User: I'd like to learn what makes a binder better against one particular target, a DUF4304 domain-containing protein from Eubacteriales.
The target, possibly one domain of the full protein: MDKKIFKKALEEVFRKFGFQYESNAFYHDDGSIITVITLQKSNFSNSFYINFGFLIKEESPDMIYPKEYDSDVFGRFTLELNGECCQSIDLDTVIIDDLLSAVTQFMNINIKPVLEGCLAKYFEINPKAVHTMSLRAKKYFKFNLNSSGNR
The starting binder, a 73-residue minibinder: MAEFKLIKETEKEIIYEVKYKGKEFKAIYRKLPNTPNLQFYKKDGKYKPATFKELLSDDDFYEVIDATLERVV

Co-folded model of the target and the binder:
Amino acid sequence: MDKKIFKKALEEVFRKFGFQYESNAFYHDDGSIITVITLQKSNFSNSFYINFGFLIKEESPDMIYPKEYDSDVFGRFTLELNGECCQSIDLDTVIIDDLLSAVTQFMNINIKPVLEGCLAKYFEINPKAVHTMSLRAKKYFKFNLNSSGNR
Amino acid sequence: MAEFKLIKETEKEIIYEVKYKGKEFKAIYRKLPNTPNLQFYKKDGKYKPATFKELLSDDDFYEVIDATLERVV
């Protein structure tokens, strides 16, 4: 698959979820949380990764265009391709329809709840993410191992 | 692939030494009652705290974080 075709196809998926392309990344702002999606080329093969981050605006009001590593919560897309879960997208072998279906599925399960204002749902699906979440984000959510998550 | 060596495990923390692509780190998991935390230290003469911004500049370090979480959580 050509790199330009790959990026354009993913741009169309992310735009359907309300993302806008700016400063070499895709951004969505629901009013409280900025969601960033970046495409990262592998240094070792003709492959890409899709990375994401959630930034709490109240805790970082000056940061308009964060990258995933600037975010309070971060992760990498895990895609179901050819019956296997993978994070690396091999442009030499990937079938575009399979890629778009897998990316849309990840968006619907993991990202869309946050775009709709429910970051707590993300942590229900990905409970280990709390261990690398920033301290200010933990304070903001009043995170407590003895209580249900906020929102 | 990263290599992990368990250094310490107590009620309060788990510490691994991590070797990854010729670099040395410590992974420190703090078992805080309300705010559990995973932090990495990078060896530059001495071990110093490393930010995720520094760590994730390497695209393979996502796998190191995931593998560490599997060991400590």
Where do the two meet?

Model: The binder's strands 3 and 4 lie near the target's His131 to Lys138: Leu38 pairs backbone to backbone with His131, and Tyr29 packs on that histidine. Helix 1 brings Phe52, Lys53 and Leu56 to the target's Tyr69 and Phe74. In the next loop, Asp59 meets Tyr49 and Arg76. Helix 2 adds Tyr62, near Asn51 and Arg76, and Leu69 and Glu70, near Lys128. All of this is computed: the structures and the binding outcomes are predictions, with no measured affinity behind them.

User: Take L38I with D59E. Where does this mutant stand relative to the reference in binding the target?

Model: In the reference, Leu38 also packs on the target's Thr132, while Asp59 packs on Tyr49 and makes a backbone hydrogen bond to Arg76. The prediction puts the mutant far behind the reference. The model settles on no reliable placement, so new contacts can't be read. Both substitutions are conservative, and nothing here shows which one hurts.

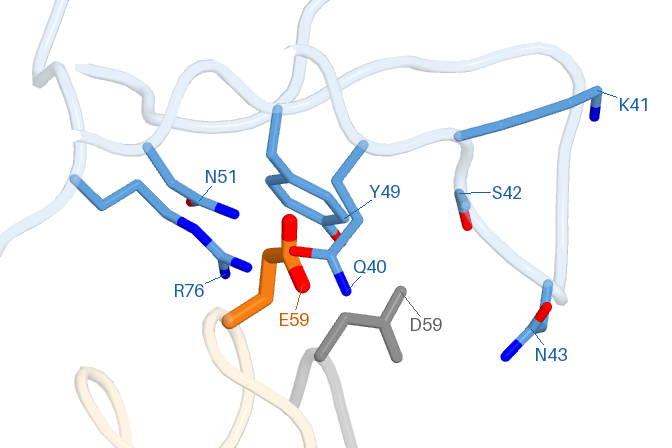
D59E laid onto the earlier design's pose, with the old side chain gray, the new one orange and the target's Gln40, Lys41, Ser42, Asn43, Tyr49, Asn51 and Arg76 blue. Throughout, dashed lines are the polar contacts of just the one model drawn; some don't hold up in repeat predictions, and the text doesn't count them.

User: Now N34E with D59E, again on the starting design. Is the effect on binding increased, decreased or unchanged?

Model: Asn34, in a loop, has no steady contact; Asp59 is as before. Predicted binding is increased, by a large margin. Glu34 only grazes the target's Lys142. Glu59 keeps the backbone bond to Arg76, and its side chain now hydrogen-bonds to Ser42, Tyr49 and the backbone of Asn43, and packs against Phe44. The longer acid probably reaches polar partners that aspartate misses, though N34E may contribute. Both substitutions carry forward into the new reference.

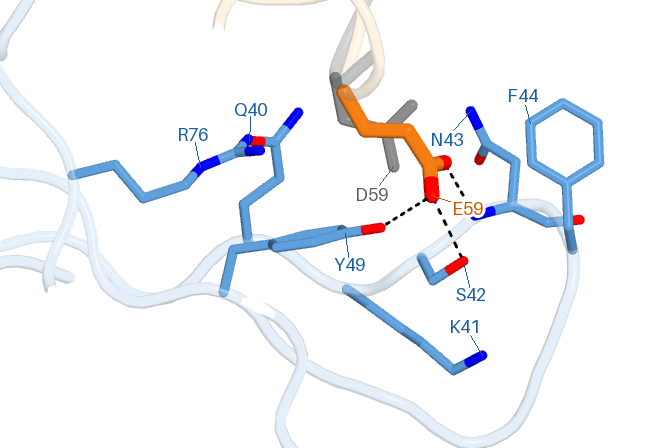
D59E beside the target's Gln40, Lys41, Ser42, Asn43, Phe44, Tyr49 and Arg76.

User: With N37T and Y62K, is binding tightened or loosened?

Model: Asn37, on strand 4, hydrogen-bonds to the target's Lys138. Tyr62, on helix 2, packs on Asn51, Gly75 and Arg76. Loosened, and severely, by the model's reckoning. No dependable pose emerges. A likely factor is that lysine puts a positive charge near Arg76 in place of an aromatic ring, but N37T could share the blame.

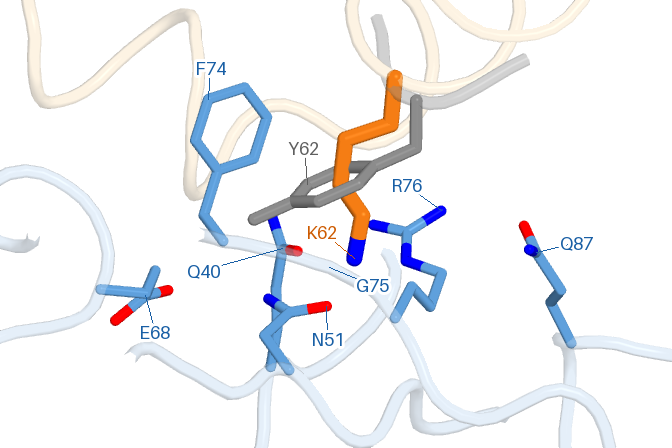
Y62K laid onto the earlier design's pose, near the target's Gln40, Asn51, Glu68, Phe74, Gly75, Arg76 and Gln87.

User: Does I7V with K53G improve the affinity?

Model: Ile7, on strand 1, has no steady contact with the target; Lys53, on helix 1, packs on Tyr69. No, predicted affinity drops. Val7 still touches nothing, and Gly53 merely grazes Tyr69. Leu69 gains packing on Thr132, which evidently doesn't compensate. Losing the lysine side chain is the plainest explanation. The reference stands.

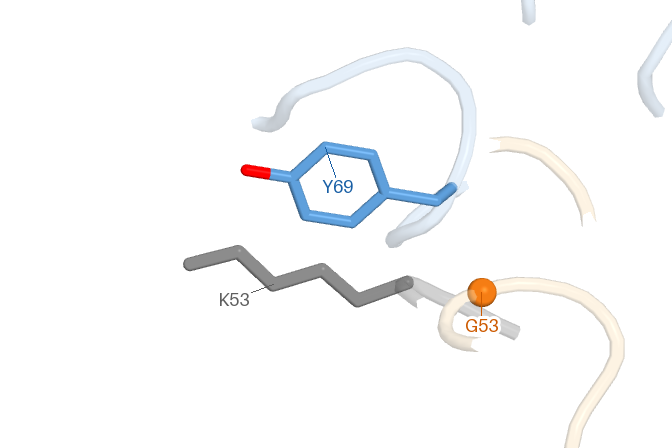
K53G beside the target's Tyr69.

User: Where does the Y29A, L56I mutant stand relative to the reference?

Model: Tyr29, on strand 3, packs on His131, and Leu56, on helix 1, packs on Tyr69 and Phe74. The mutant is predicted to fall far behind the reference, with no trustworthy pose. Alanine removes the whole aromatic ring facing His131, which may matter more than the subtle leucine-to-isoleucine swap, but the pair can't be separated.

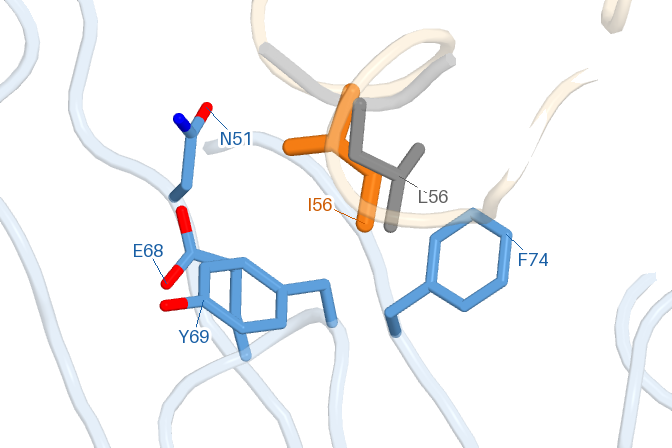
L56I near the target's Asn51, Glu68, Tyr69 and Phe74.

User: How would you classify the effect of L38S with Y62R?

Model: Leu38 pairs with His131 through its backbone and packs on Thr132; Tyr62 sits against Asn51, Gly75 and Arg76. Predicted binding is decreased, heavily, and the placement is again unreliable. Serine gives up greasy surface while arginine sets like charge near Arg76; either could be responsible.

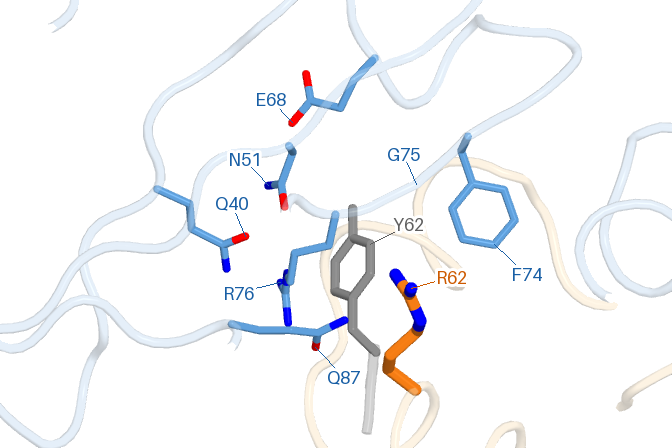
Y62R near the target's Gln40, Asn51, Glu68, Phe74, Gly75, Arg76 and Gln87.

User: And K53E with Y62I: tightened or loosened?

Model: Lys53 packs on Tyr69, and Tyr62 holds the same three contacts as before. Loosened, by a large predicted margin, with no credible pose to inspect. Isoleucine is greasy but not aromatic, so hydrophobicity alone may not replace Tyr62. The charge reversal at 53 is an equally open suspect.

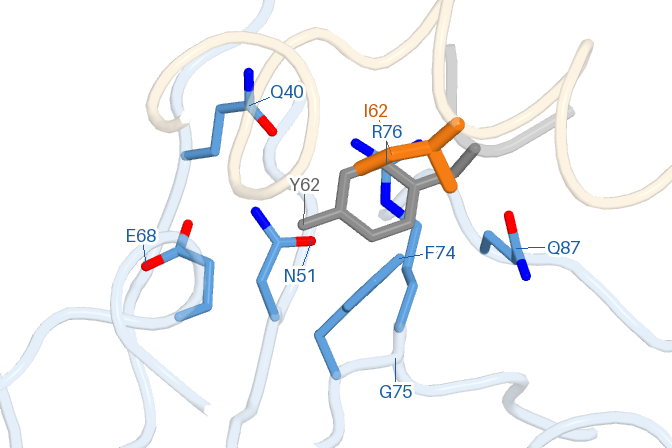
Y62I laid onto the earlier design's pose, near the target's Gln40, Asn51, Glu68, Phe74, Gly75, Arg76 and Gln87.

User: Does P36G with S57L improve the affinity?

Model: Pro36, on strand 4, just brushes Lys138. Ser57, on helix 1, makes a backbone hydrogen bond to Gln40. Yes, predicted affinity improves plainly. Gly36 now makes a backbone hydrogen bond to His131, while Leu57 keeps the Gln40 bond and adds packing on Tyr69. Nearby, Glu34's side chain bonds to the backbone of Asn144. Freeing the strand from proline's ring and adding greasy surface both plausibly help. Both substitutions enter the reference.

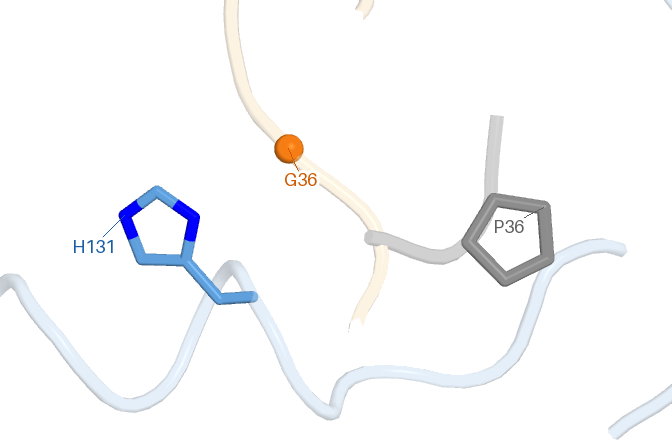
P36G, with the old binder laid onto the new pose, beside the target's His131.

User: Where does Y29T with L57Y stand against the reference?

Model: Tyr29 now hydrogen-bonds to His131 as well as packing on it; Leu57 has the Gln40 and Tyr69 contacts just described. Far behind the reference, the model predicts. Thr29 touches nothing steadily. Tyr57 packs on and hydrogen-bonds to Tyr69 but loses the backbone bond to Gln40, and Glu34 loses Asn144. The missing ring at 29 is a reasonable suspect, though not an isolated one.

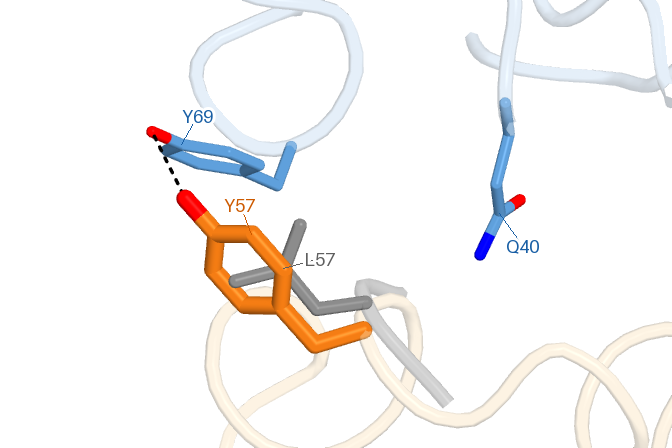
L57Y beside the target's Gln40 and Tyr69.

User: What is the effect of T35L with G36D?

Model: Thr35, on strand 4, packs on Lys138 and Phe143, and Gly36 makes its backbone bond to His131. Predicted binding is essentially unchanged. Leu35 swaps its packing for a backbone bond to Lys138, and Asp36 loses the His131 bond, only skimming Leu135. Glu34 and Tyr29 lose bonds too, while Pro33 gains a backbone bond to Lys138 and Asn37 packs on His131. Gains and losses may roughly cancel. The reference is kept.

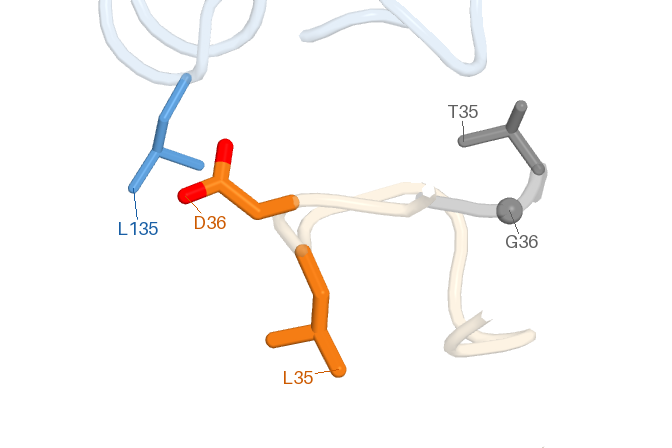
T35L and G36D, with the old binder laid onto the new pose, beside the target's Leu135.

User: With Q39Y and L56V, is binding tightened or loosened?

Model: Gln39, on strand 4, only skims Leu135; Leu56 packs on Tyr69 and Phe74. Loosened, and by a lot, according to the prediction. Yet Val56 keeps both contacts and adds Glu68, while Tyr39 finds no steady partner. Glu34 loses its bond to Asn144. These changes don't explain so large a fall.

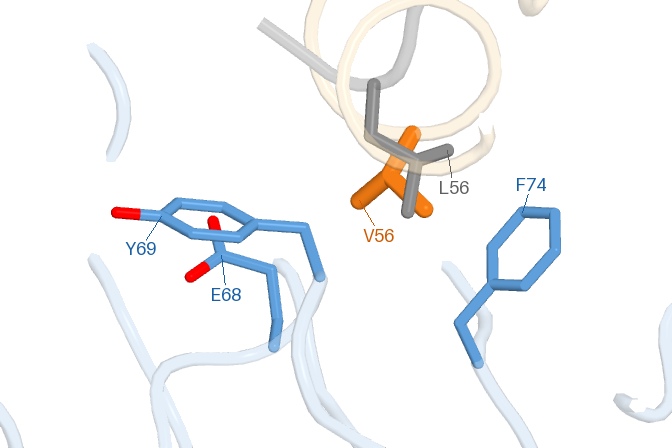
L56V beside the target's Glu68, Tyr69 and Phe74.

User: Does G36V with E59D improve the affinity?

Model: Gly36 has its backbone bond to His131, and Glu59 has its network around Ser42, Asn43, Phe44, Tyr49 and Arg76. No, affinity is predicted to drop sharply, and the pose is lost. The shorter aspartate may not sustain that network, but valine's added bulk at 36 is tested at the same time.

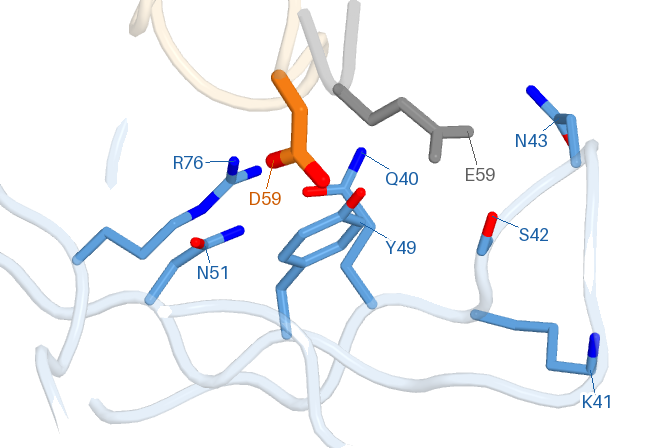
E59D laid onto the earlier design's pose, near the target's Gln40, Lys41, Ser42, Asn43, Tyr49, Asn51 and Arg76.

User: Where does L38I with F52L stand relative to the reference?

Model: Leu38 has its backbone pairing with His131 and packing on Thr132; Phe52, on helix 1, packs on Phe74. Ahead of the reference, plainly, in the model's ranking. Ile38 keeps both contacts. Leu52 touches Tyr69 as well as Phe74, and Ile65 and Leu69 now reach Thr132, though Leu69 leaves His131. The smaller leucine may fit better between the two aromatics. Both substitutions join the reference.

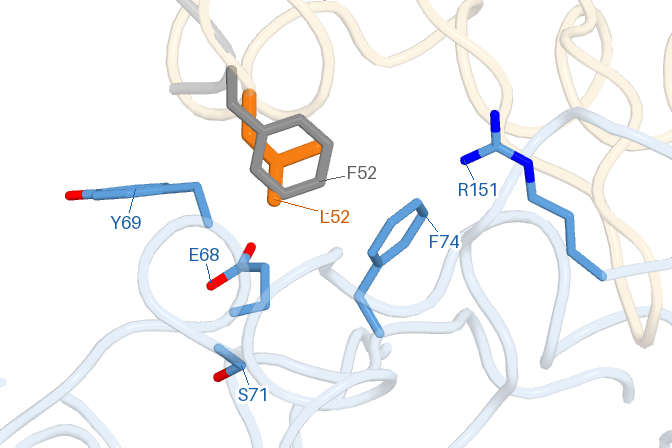
F52L near the target's Glu68, Tyr69, Ser71, Phe74 and Arg151.

User: How does I65L with L69E affect binding?

Model: Both sit on helix 2: Ile65 packs on Phe74 and Thr132, Leu69 on Lys128 and Thr132. Predicted binding is decreased. Leu65 keeps its contacts, whereas Glu69 keeps Lys128 but loses Thr132, and Val73 lets go of Lys128. A charged side chain probably suits this packed spot poorly, even beside a lysine.

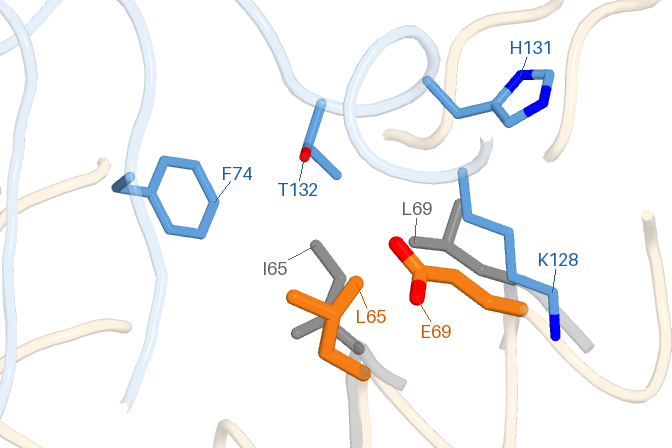
I65L and L69E near the target's Phe74, Lys128, His131 and Thr132.

User: G36T with K53M: tightened or loosened?

Model: Gly36 now makes backbone bonds to both His131 and Lys138, and Lys53 packs on Tyr69. Loosened, markedly, in the prediction, which yields no firm pose. Threonine's extra bulk at 36 is one possible cause; losing the charge at 53 is another.

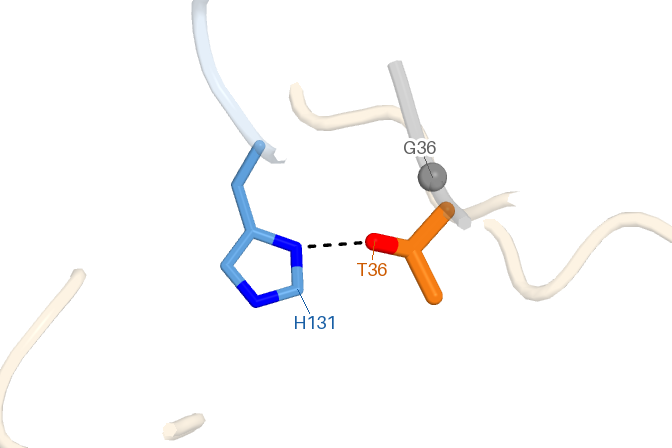
G36T beside the target's His131.

User: Does L52Y with K53G improve the affinity?

Model: Leu52 packs on Tyr69 and Phe74, Lys53 on Tyr69. No, the expected affinity drops. Tyr52 retains only Phe74, and Gly53 hardly meets Tyr69. Tyr62 gains Phe74, but Ile38 loses Thr132. Weaker cover over Tyr69 is the likeliest reason, with both substitutions contributing to it.

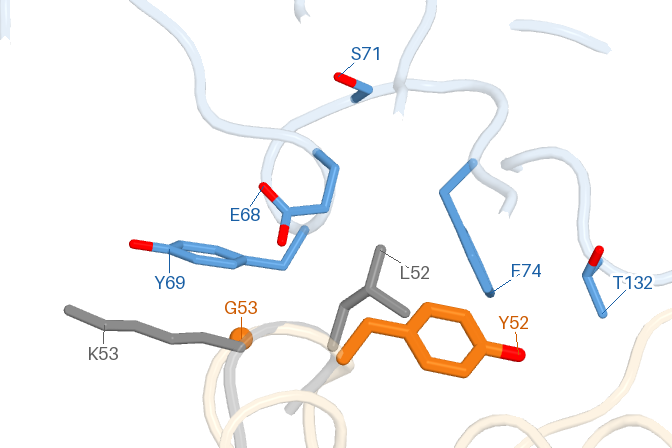
L52Y and K53G near the target's Glu68, Tyr69, Ser71, Phe74 and Thr132.

User: Where does the P33S, G36F mutant stand?

Model: Pro33, in a loop, packs on Asn144 and Asn146; Gly36 has its two backbone bonds. Far behind the reference, by prediction, and the binder shifts in its pose. Ser33 makes a backbone bond to Lys138, and Phe36 pairs with and packs on His131, but Glu34 loses Asn144 and Leu32 loses Leu145. Phenylalanine's bulk may force the shift.

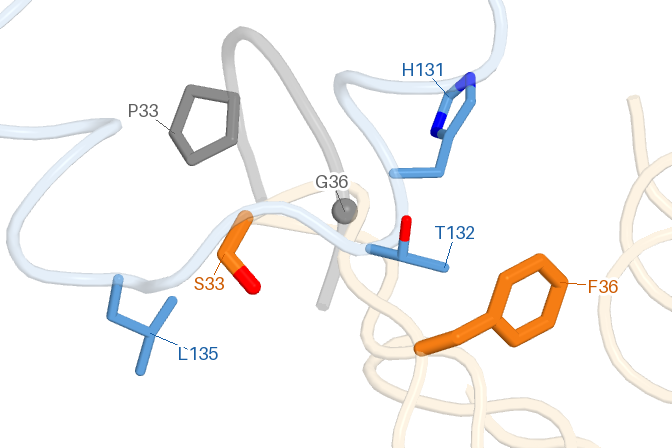
P33S and G36F, with the old binder laid onto the new pose, near the target's His131, Thr132 and Leu135.

User: What is the effect of N37Q with V73E?

Model: Asn37 packs on Leu135 and hydrogen-bonds to Lys138; Val73, in the final loop, packs on Lys128 and His131. Predicted binding is decreased. Gln37 keeps its contacts and adds a bond to the backbone of Met133, but Glu73 scarcely meets its old partners, and Ile38 and Ile65 lose Thr132. Trading a greasy side chain for a charged one at 73 looks the likelier fault.

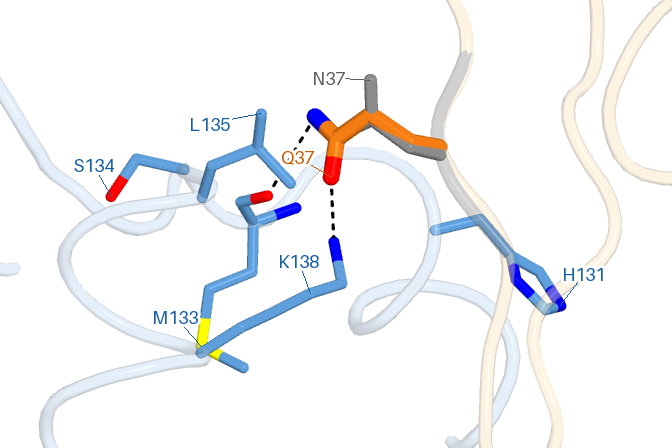
N37Q near the target's His131, Met133, Ser134, Leu135 and Lys138.

User: And T35I with D66K: tightened or loosened?

Model: Thr35 packs on Lys138 and Phe143; Asp66, on helix 2, barely reaches Gln87. Loosened, the model suggests. Ile35 trades Phe143 for Val130, Lys66 touches nothing steadily, and Glu34 no longer packs on Asn144. Less contact around Phe143 and Asn144 may be the reason.

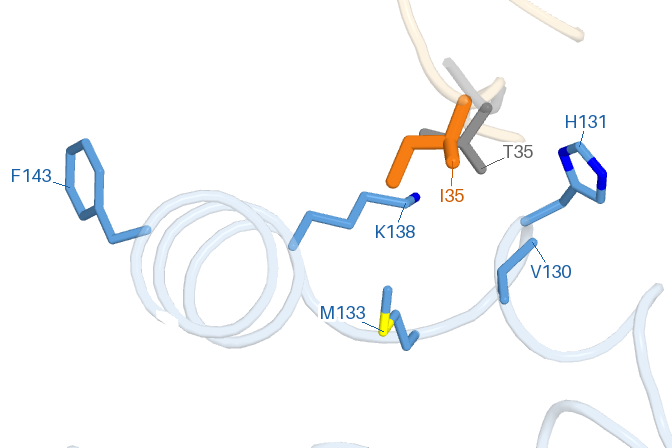
T35I near the target's Val130, His131, Met133, Lys138 and Phe143.

User: Which design is best overall, then?

Model: The L38I, F52L mutant, which also carries N34E, D59E, P36G and S57L. It is predicted to bind far better than the starting design, with a confident interface.
The final sequence: MAEFKLIKETEKEIIYEVKYKGKEFKAIYRKLPETGNIQFYKKDGKYKPATLKELLLDEDFYEVIDATLERVV

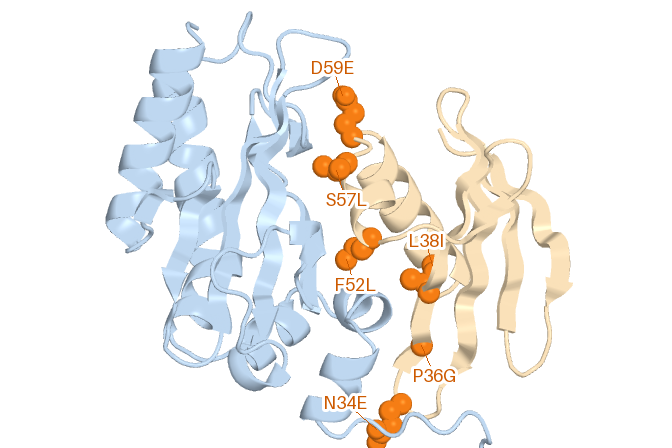
The whole final complex, target pale blue and binder pale orange, with the side chains that differ from the start as orange spheres.

User: So what does this target want from a binder?

Model: The predictions favor greasy side chains on helix 1 over the target's Tyr69 and Phe74: leucine at 52, 56 and 57, with Lys53 alongside. Every replacement tried at 53 ranks lower, though always with a partner substitution. At 59, glutamate's polar network looks valuable, but D59E also appears in a failed pair, so its context matters.

Tyrosine is favored at 62, where lysine, arginine and isoleucine all accompany large losses, and at 29, facing His131, where alanine and threonine do. On strand 4, position 36 favors a small residue: glycine gives backbone bonds, aspartate is tolerated in one pair, and valine, threonine and phenylalanine all coincide with steep losses. Position 38 wants a greasy residue; isoleucine appears in both a failed and a successful pair, serine only in a failure. Asn37, bonded to Lys138, is best kept.

Near Lys128, keep Leu69 and Val73 greasy. It is tempting to add acids there, but both glutamate trials rank lower, and Glu70 already forms a salt bridge with that lysine. Since every trial pairs two substitutions, treat these as leanings, not isolated effects.